# Refining a nanobody against a bacterial DNA polymerase

The target is a DNA-directed DNA polymerase from an Actinomycetota bacterium, and the sequence used here may be just one domain of it. The site is a helical surface with an adjoining loop.

Target sequence: MEDRFKSRRRRVLFDQFDRICLDLTGFYRDVLAVQVGSDAELINSELRPQIEKLAAIGTVTDTIGRIDAIKQARDQLYANVTPLLVFESLFVGLRDARLLVAG

Starting nanobody (VHH): QVKLEESGGGLVQAGGSLRLSCAASGRYSRIYFAGWFRQTPGKERELVAAINVPSGGTHYADSVKGRFTISRDNAKSTVYLQMNSLKPEDTAVYYCAALIRPSNQLYWGPGTQVTVSS

In silico complex, binder last:
């Protein structure tokens, strides 16, 4: 039945978006671990250079703010905002919140 | 739904102590990062203390170093802020923010008032 097929595809898209948000939270959790811990074990060890760069130029408050933005994006998804629009808004917000580093 | 709740706030004389607690609801909820923030009317929230729960690493604002200690319980469902040698300028609403497993989401508590009289 077409409605059931559409519902399954929408569920898959929301689950994938949700997984991306969880992965981004994991990335910024790694940034917090470096900012707060001396012996940080990273989930995303292959991204250590990027994580250490962000940890050095930002504050714990900045990193918390980015994690809040990801939570707001998840809330928007569950409020039926179009996933592409949610992603675009989130990435602009993360870029404006000090993801763009000159040099 | 997971919730954070602060407790332990109140009125205290300068030089006194308070211990704040931040507990995550849910039998399987585990805090793996927590921060205490404070806010006075008309000002932005400021970080007071943070803990990376797996490593035990901590971070403190300069204004509270040596006076405040952040810690956690063995079950990693509660974090504490021990506040010693309190000053009137420590008067604020104190908020707990935490990253919680398994949801891997950030939560904020509703806040608890701390008032330090001179």
């Amino acid at each position: 039945m077409e409605d059931r097929f559409k519902s399954r595809r929408r569920r898959v898209l929301f689950d994938q978006f949700d997984r991306i948000c969880l992965d981004l939270t994991g990335f910024y959790r790694d940034v917090l671990a470096v900012q707060v811990g001396s012996d940080a074990e990273l989930i995303n060890s292959e991204l250590r250079p990027q994580i250490e760069k962000l940890a050095a130029i930002g504050t714990v408050t900045d990193t918390i703010g980015r994690i809040d933005a990801i939570k707001q994006a998840r809330d928007q998804l569950y409020a039926n905002v179009t996933p592409l629009l949610v992603f675009e808004s989130l990435f602009v917000g993360l870029r404006d919140a000090r993801l763009l580093v000159a040099g | 739904q997971v919730k954070l709740e602060e407790s332990g706030g109140g009125l205290v004389q300068a030089g006194g102590s308070l211990r704040l607690s931040c507990a995550a609801s849910g039998r399987y909820s585990r805090i793996y990062f927590a921060g205490w923030f404070r806010q006075t009317p008309g000002k932005e929230r400021e970080l007071v203390a943070a803990i990376n729960v797996p490593s035990g690493g901590t971070h403190y604002a300069d204004s509270v170093k040596g006076r405040f200690t952040i810690s956690r319980d063995n079950a990693k469902s509660t974090v504490y802020l021990q506040m010693n040698s309190l000053k009137p300028e420590d008067t604020a609403v104190y908020y707990c923010a935490a990253l919680i497993r398994p949801s891997n989401q950030l939560y904020w508590g509703p806040g608890t008032q701390v008032t330090v009289s001179s």

Numbering runs sequentially along each chain and follows no antibody scheme. Residues belong to the nanobody unless marked as the target's. All structures and outcomes here are model predictions, and none comes from an experiment.

At the start, F33, F37, L47, H59, L106 and W108 cover a hydrophobic patch formed by target L32, V36, V60, I64 and I67, while Y32, L99 and R101 gather around target R29. This design is the first running best, and each candidate is built from and compared with the running best of the moment.

## 1. Y32V, N52S and N104Y

What follows from one swap in each binding loop: Y32V in CDR1, N52S in CDR2 and N104Y in CDR3?

Result: Predicted affinity is lower, and the starting design stays. Beforehand, Y32 rests against target R29, N52 against target V36, and N104 grazes target T25. The candidate has no reliable bound structure, so the loss cannot be traced to one swap.

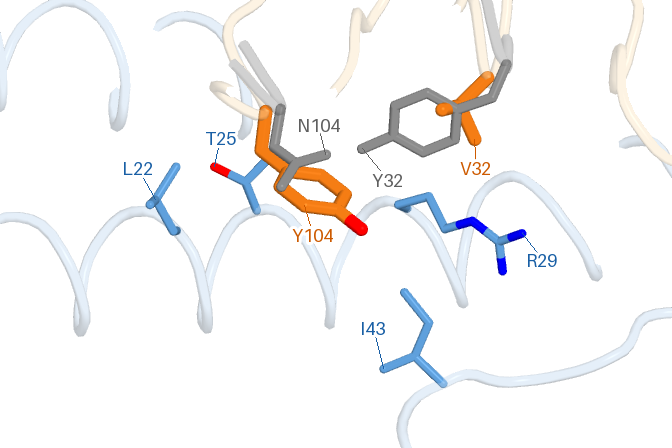
N104Y and Y32V are overlaid on the earlier design's pose near target L22, T25, R29 and I43, with old side chains gray, new ones orange and target residues blue. These views use one predicted model apiece and draw its polar contacts as dashes; the discussion ignores those that don't recur across predictions.

## 2. Y32E

How does an acidic residue fare in CDR1, with Y32E?

Result: Predicted affinity rises, making this the running best. Like tyrosine, glutamate lies against target R29, but it also forms a salt bridge with it. That pairing of opposite charges probably explains the gain.

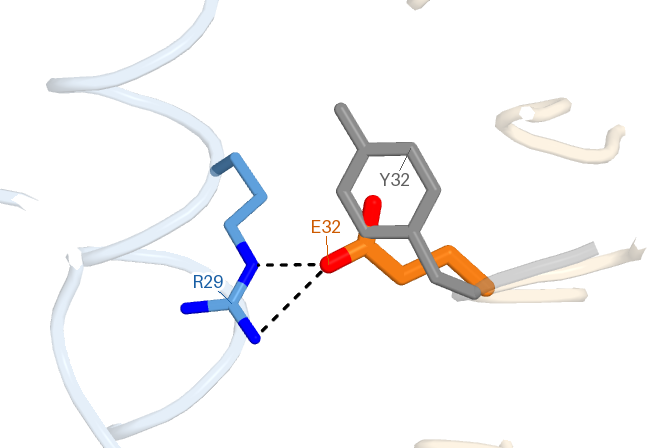
Y32E is shown beside target R29.

## 3. E32Y, V53A and P102A

What if E32Y restores the tyrosine, alongside V53A in CDR2 and P102A in CDR3?

Result: The candidate is predicted to bind more tightly, and all three swaps carry forward. Position 32 loses its salt bridge but still touches target R29. Positions 53 and 102 make no lasting contact before or after, yet their neighbors shift. A50 and N52 ease off target V36, N52 meets target S38, and hydrogen bonds form from S55 to target S38 and from N104 to target R29. The alanines may let the loops settle differently, though this candidate isolates neither.

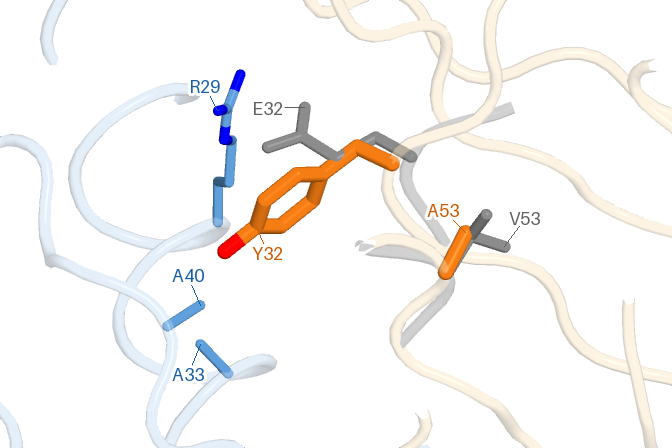
E32Y and V53A appear with target R29, A33 and A40.

## 4. N52L

What does N52L, a nonpolar replacement of similar size, do in CDR2?

Result: Predicted affinity falls sharply, so N52 stays. Leucine touches target A33, V36 and S38 but cannot make asparagine's hydrogen bond to target S38. That bond appears to be worth more than the added nonpolar contact.

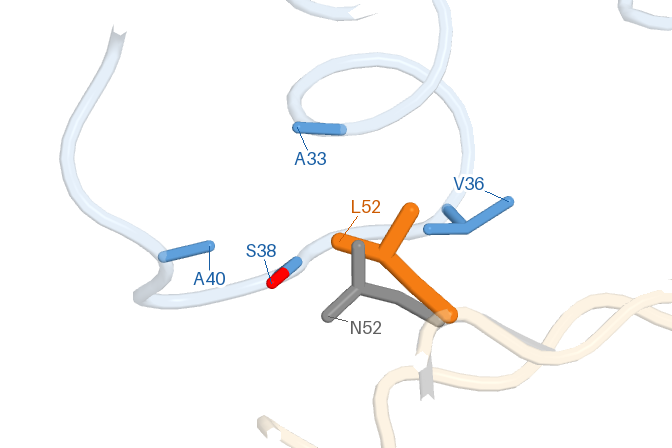
N52L is drawn with target A33, V36, S38 and A40.

## 5. N52P, R101Q and L106F

How does N52P combine with the CDR3 swaps R101Q and L106F?

Result: The combination is strongly disfavored by the calculation and is dropped. In the running best, N52 hydrogen-bonds to target S38, R101 skims target R29, and L106 fits against target I64, I67 and D68. No dependable pose emerges afterwards. Proline lacks the amide for that bond and phenylalanine may crowd the helix, but neither cause is established.

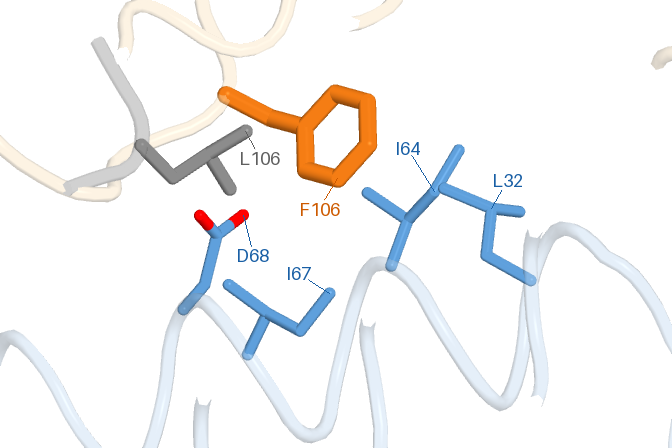
L106F is shown among target L32, I64, I67 and D68.

## 6. G57S

What comes of adding a small polar side chain to CDR2 with G57S?

Result: Predicted affinity is about the same, and the running best stands. Glycine only brushes target V36, whereas serine contacts target V36 and S38 and hydrogen-bonds to the backbone of target G37. Meanwhile, N104 loses its packing against target T25. New contacts need not add up to a net gain.

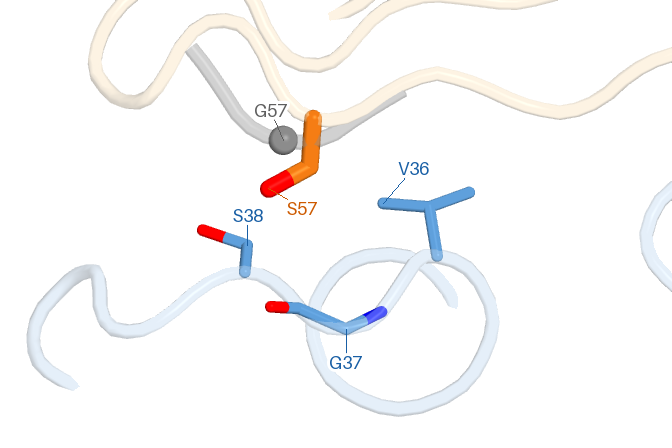
G57S appears beside target V36, G37 and S38.

## 7. S29F

How does the design respond to an aromatic ring in CDR1, through S29F?

Result: It is predicted to bind more weakly, and the swap is set aside. Neither residue has a steady contact with the target. Elsewhere, Y107 gains contact with target K71, while S55 loses its hydrogen bond to target S38, so the effect may be indirect.

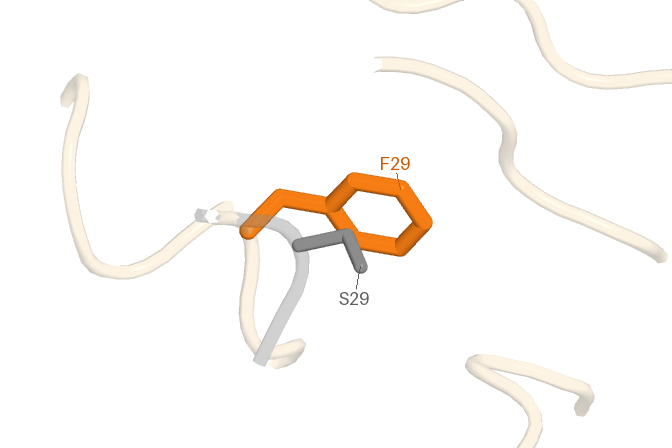
S29F is shown with no target residue near enough to draw.

## 8. L99Y and R101I

What happens when CDR3 takes both L99Y and R101I?

Result: Predicted affinity is far lower, and neither swap is kept. L99 lies against target R29 in the running best, and R101 touches it lightly. The candidate cannot be placed with confidence. Tyrosine may be too bulky, or the branched isoleucine may disturb the loop.

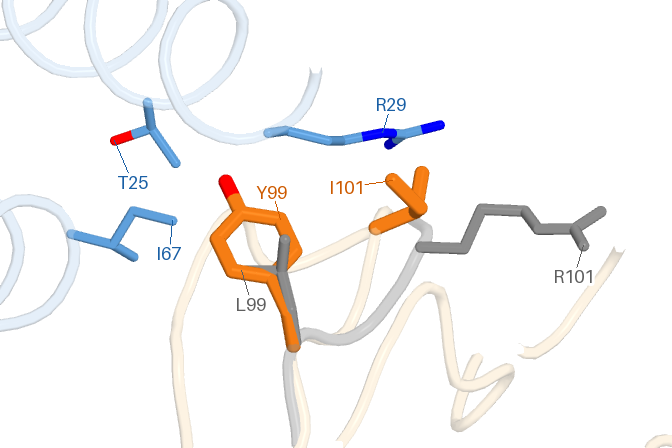
L99Y and R101I are superimposed on the earlier design's pose, with target T25, R29 and I67.

## 9. G57S and R101E

What is the effect of pairing G57S with the charge reversal R101E?

Result: Predicted affinity is essentially unchanged, so the running best remains. S57 makes fuller contact with target V36 than glycine does. Position 101 goes from grazing target R29 to a backbone hydrogen bond with it. No salt bridge appears, which may be why the opposite charge brings no evident benefit.

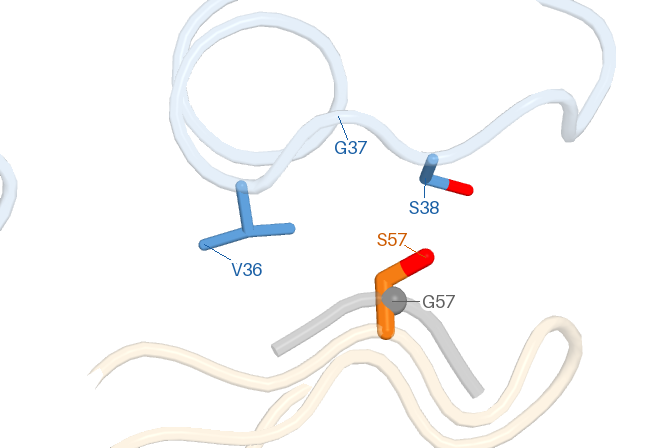
G57S is drawn with target V36, G37 and S38.

## 10. S29F, G57S and Q105E

How do S29F and G57S fare together with Q105E in CDR3?

Result: The trio is expected to enhance affinity and becomes the running best. Q105 only skirts target K71 and R74, while E105 forms a salt bridge with target R74. S57 touches target S38 and hydrogen-bonds to the backbone of target G37, and F29 stays out of contact. F33 takes over from H59 against target V60, and N104 slips off target T25.

Since neither S29F nor G57S helps alone, the salt bridge is a plausible contributor, but Q105E is not tested separately.

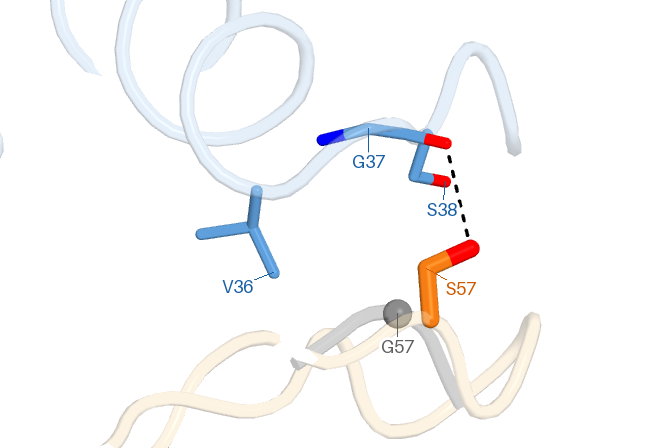
G57S is shown next to target V36, G37 and S38.

## 11. N104D

What does exchanging an amide for an acid, N104D, do in CDR3?

Result: Predicted affinity falls steeply, and N104 is retained. Asparagine hydrogen-bonds to target R29, while the aspartate variant gives no trustworthy pose. An acid near arginine looks attractive, so the contacts do not explain this. Perhaps the loop needs the amide's ability to donate a hydrogen bond.

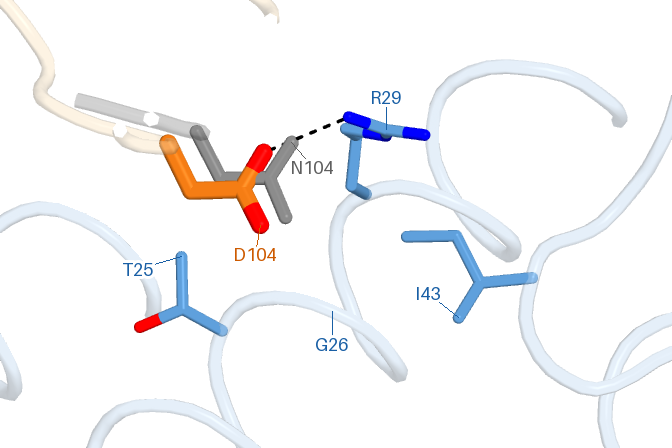
N104D appears with target T25, G26, R29 and I43.

## 12. A102P

What if A102P returns proline to CDR3?

Result: The candidate is predicted to bind much more weakly, so alanine stays. Neither residue holds a contact with the target, but with proline the neighboring R101 loses its backbone hydrogen bond to target R29. Proline's ring probably restricts the loop's shape, which suggests that P102A contributes to the gain in candidate 3.

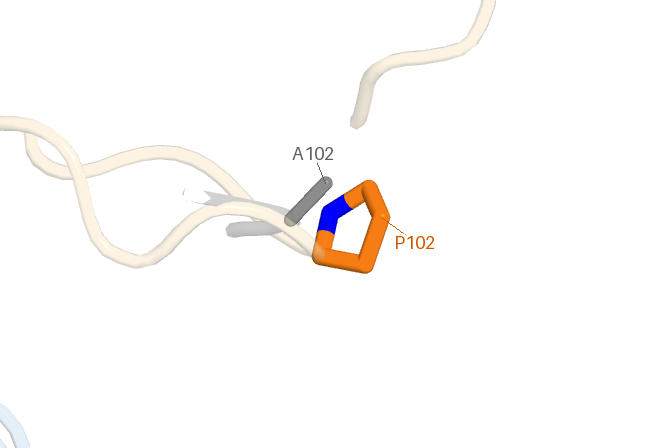
A102P is shown without target residues, none being close enough to draw.

## 13. F33S

How does the CDR1 swap F33S, from large and nonpolar to small and polar, affect the design?

Result: It is expected to reduce affinity greatly and is discarded. F33 covers target L32, V60 and I64, and with serine no convincing complex is found. Serine is probably too small and polar to bury this hydrophobic patch.

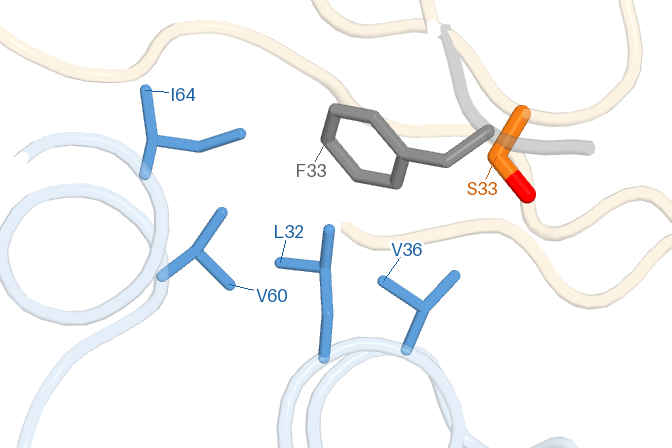
F33S is laid over the earlier design's pose, with target L32, V36, V60 and I64.

## 14. L99I and E105T

What do two beta-branched residues, from L99I and E105T, bring to CDR3?

Result: Predicted affinity is higher, and both swaps enter the running best. I99 keeps leucine's contact with target R29 but not with target I67. Position 105 trades its salt bridge with target R74 for packing against target K71. S57 settles against target G37, and R101 loses its backbone hydrogen bond to target R29. These exchanges do not clearly explain the gain, and neither swap can take sole credit.

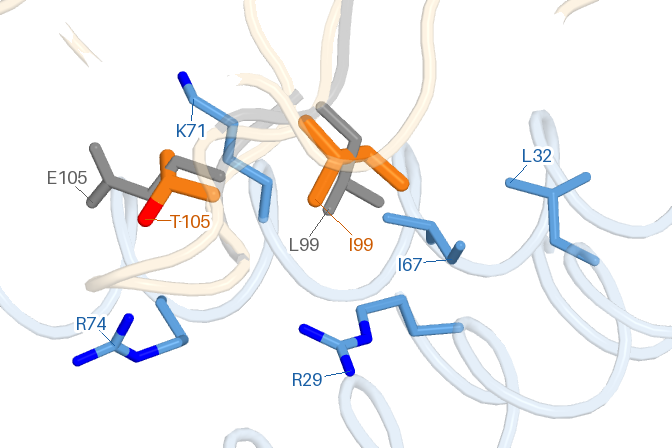
L99I and E105T are drawn with target R29, L32, I67, K71 and R74.

## 15. Y32D

How does aspartate fare in CDR1, with Y32D?

Result: The swap is heavily disfavored by the calculation, and Y32 stays. By now tyrosine lies against target R29 and A33 and hydrogen-bonds to the backbone of target A40. Aspartate offers only a salt bridge with target R29. F33, P54 and S57 also lose packing against target V60, E41 and G37, respectively.

Glutamate's gain in candidate 2 may differ because the longer acid keeps its packing against target R29, and because tyrosine has fewer contacts to lose in that earlier design.

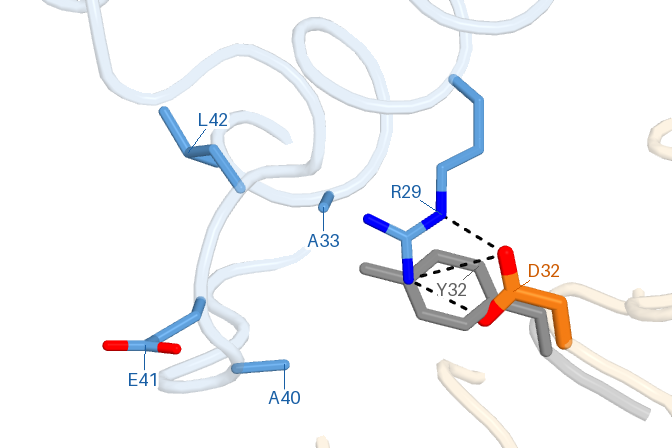
Y32D appears with target R29, A33, A40, E41 and L42.

## 16. A50F, T58I and I99L

What results from A50F and T58I in CDR2, plus the reversion I99L?

Result: Predicted affinity is much lower, leaving the running best in place. A50 and T58 lightly touch target V36 beforehand, and I99 contacts target R29. The new pose is too uncertain to read. Leucine at 99 is compatible with earlier poses, so crowding in CDR2 is a reasonable but unproven explanation.

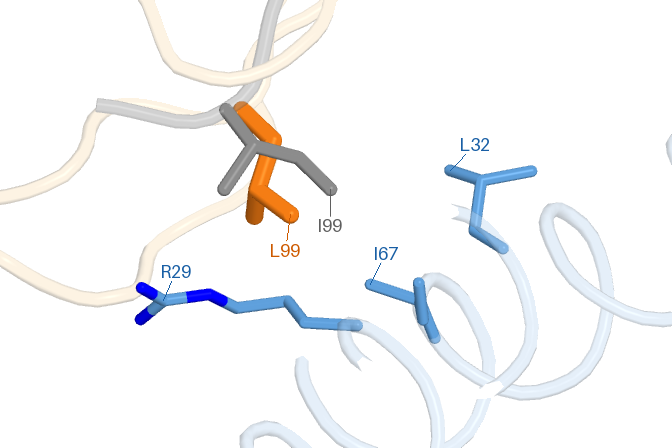
I99L is shown with target R29, L32 and I67.

## 17. P54K, S57Q and L106M

How do longer side chains fare, with P54K and S57Q in CDR2 and L106M in CDR3?

Result: This candidate is predicted to bind far more weakly and is not adopted. In the running best, P54 meets target E41, S57 fits against target V36 and G37, and L106 contacts target I64, I67 and D68. Longer, more flexible residues may spoil these close fits, but without a reliable pose the cause stays open.

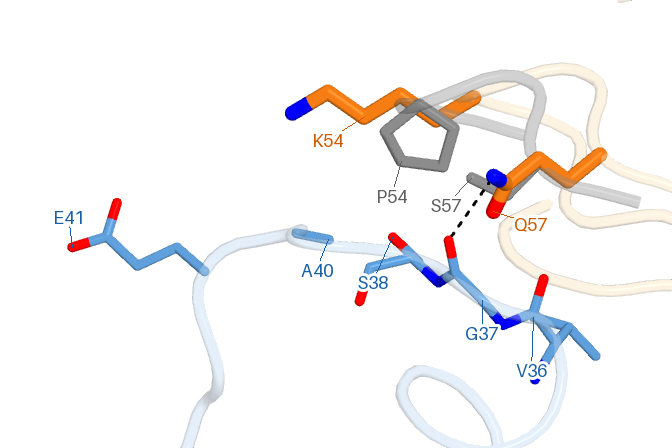
S57Q and P54K are drawn with target V36, G37, S38, A40 and E41.

## The final design

Candidate 14 is the overall best, with predicted affinity far higher than the start's and a confidently modelled interface. It differs from the start by S29F, V53A, G57S, L99I, P102A and Q105T.

Final sequence: QVKLEESGGGLVQAGGSLRLSCAASGRYFRIYFAGWFRQTPGKERELVAAINAPSGSTHYADSVKGRFTISRDNAKSTVYLQMNSLKPEDTAVYYCAAIIRASNTLYWGPGTQVTVSS

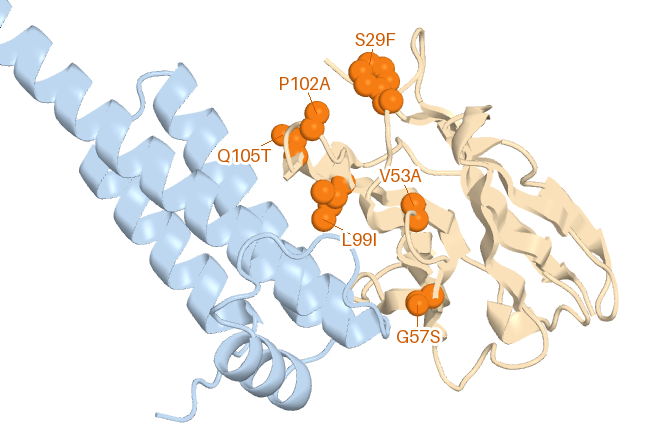
The whole final complex shows the target in pale blue and the nanobody in pale orange, with side chains that differ from the start as orange spheres.

## What this target wants from a binder

The predictions favor hydrophobic cover over target L32, V36, V60, I64 and I67. A large nonpolar side chain at 33 has the clearest support, with F37, L47, H59, L106 and W108 completing the patch.

Along the target's loop, they favor compact hydrogen-bonding residues, especially N52, which joins S55 at target S38. S57 reaches the backbone of target G37, although it is neutral alone. Around target R29, the preferred set is tyrosine at 32, an aliphatic residue at 99 and asparagine at 104, with alanine at 102 apparently allowing a suitable loop shape. In the final model, R101 forms a salt bridge with target E41 and T105 rests on target K71, though neither contribution is isolated.

The predictions argue against proline at 102, leucine at 52, serine at 33 and aspartate at 32 or 104. Added bulk at 50, 54, 99 or 106 is suspect too, but only from combined swaps. An acid near target R29 is no dependable gain: it is favored only in the case where it adds a salt bridge and preserves the existing packing.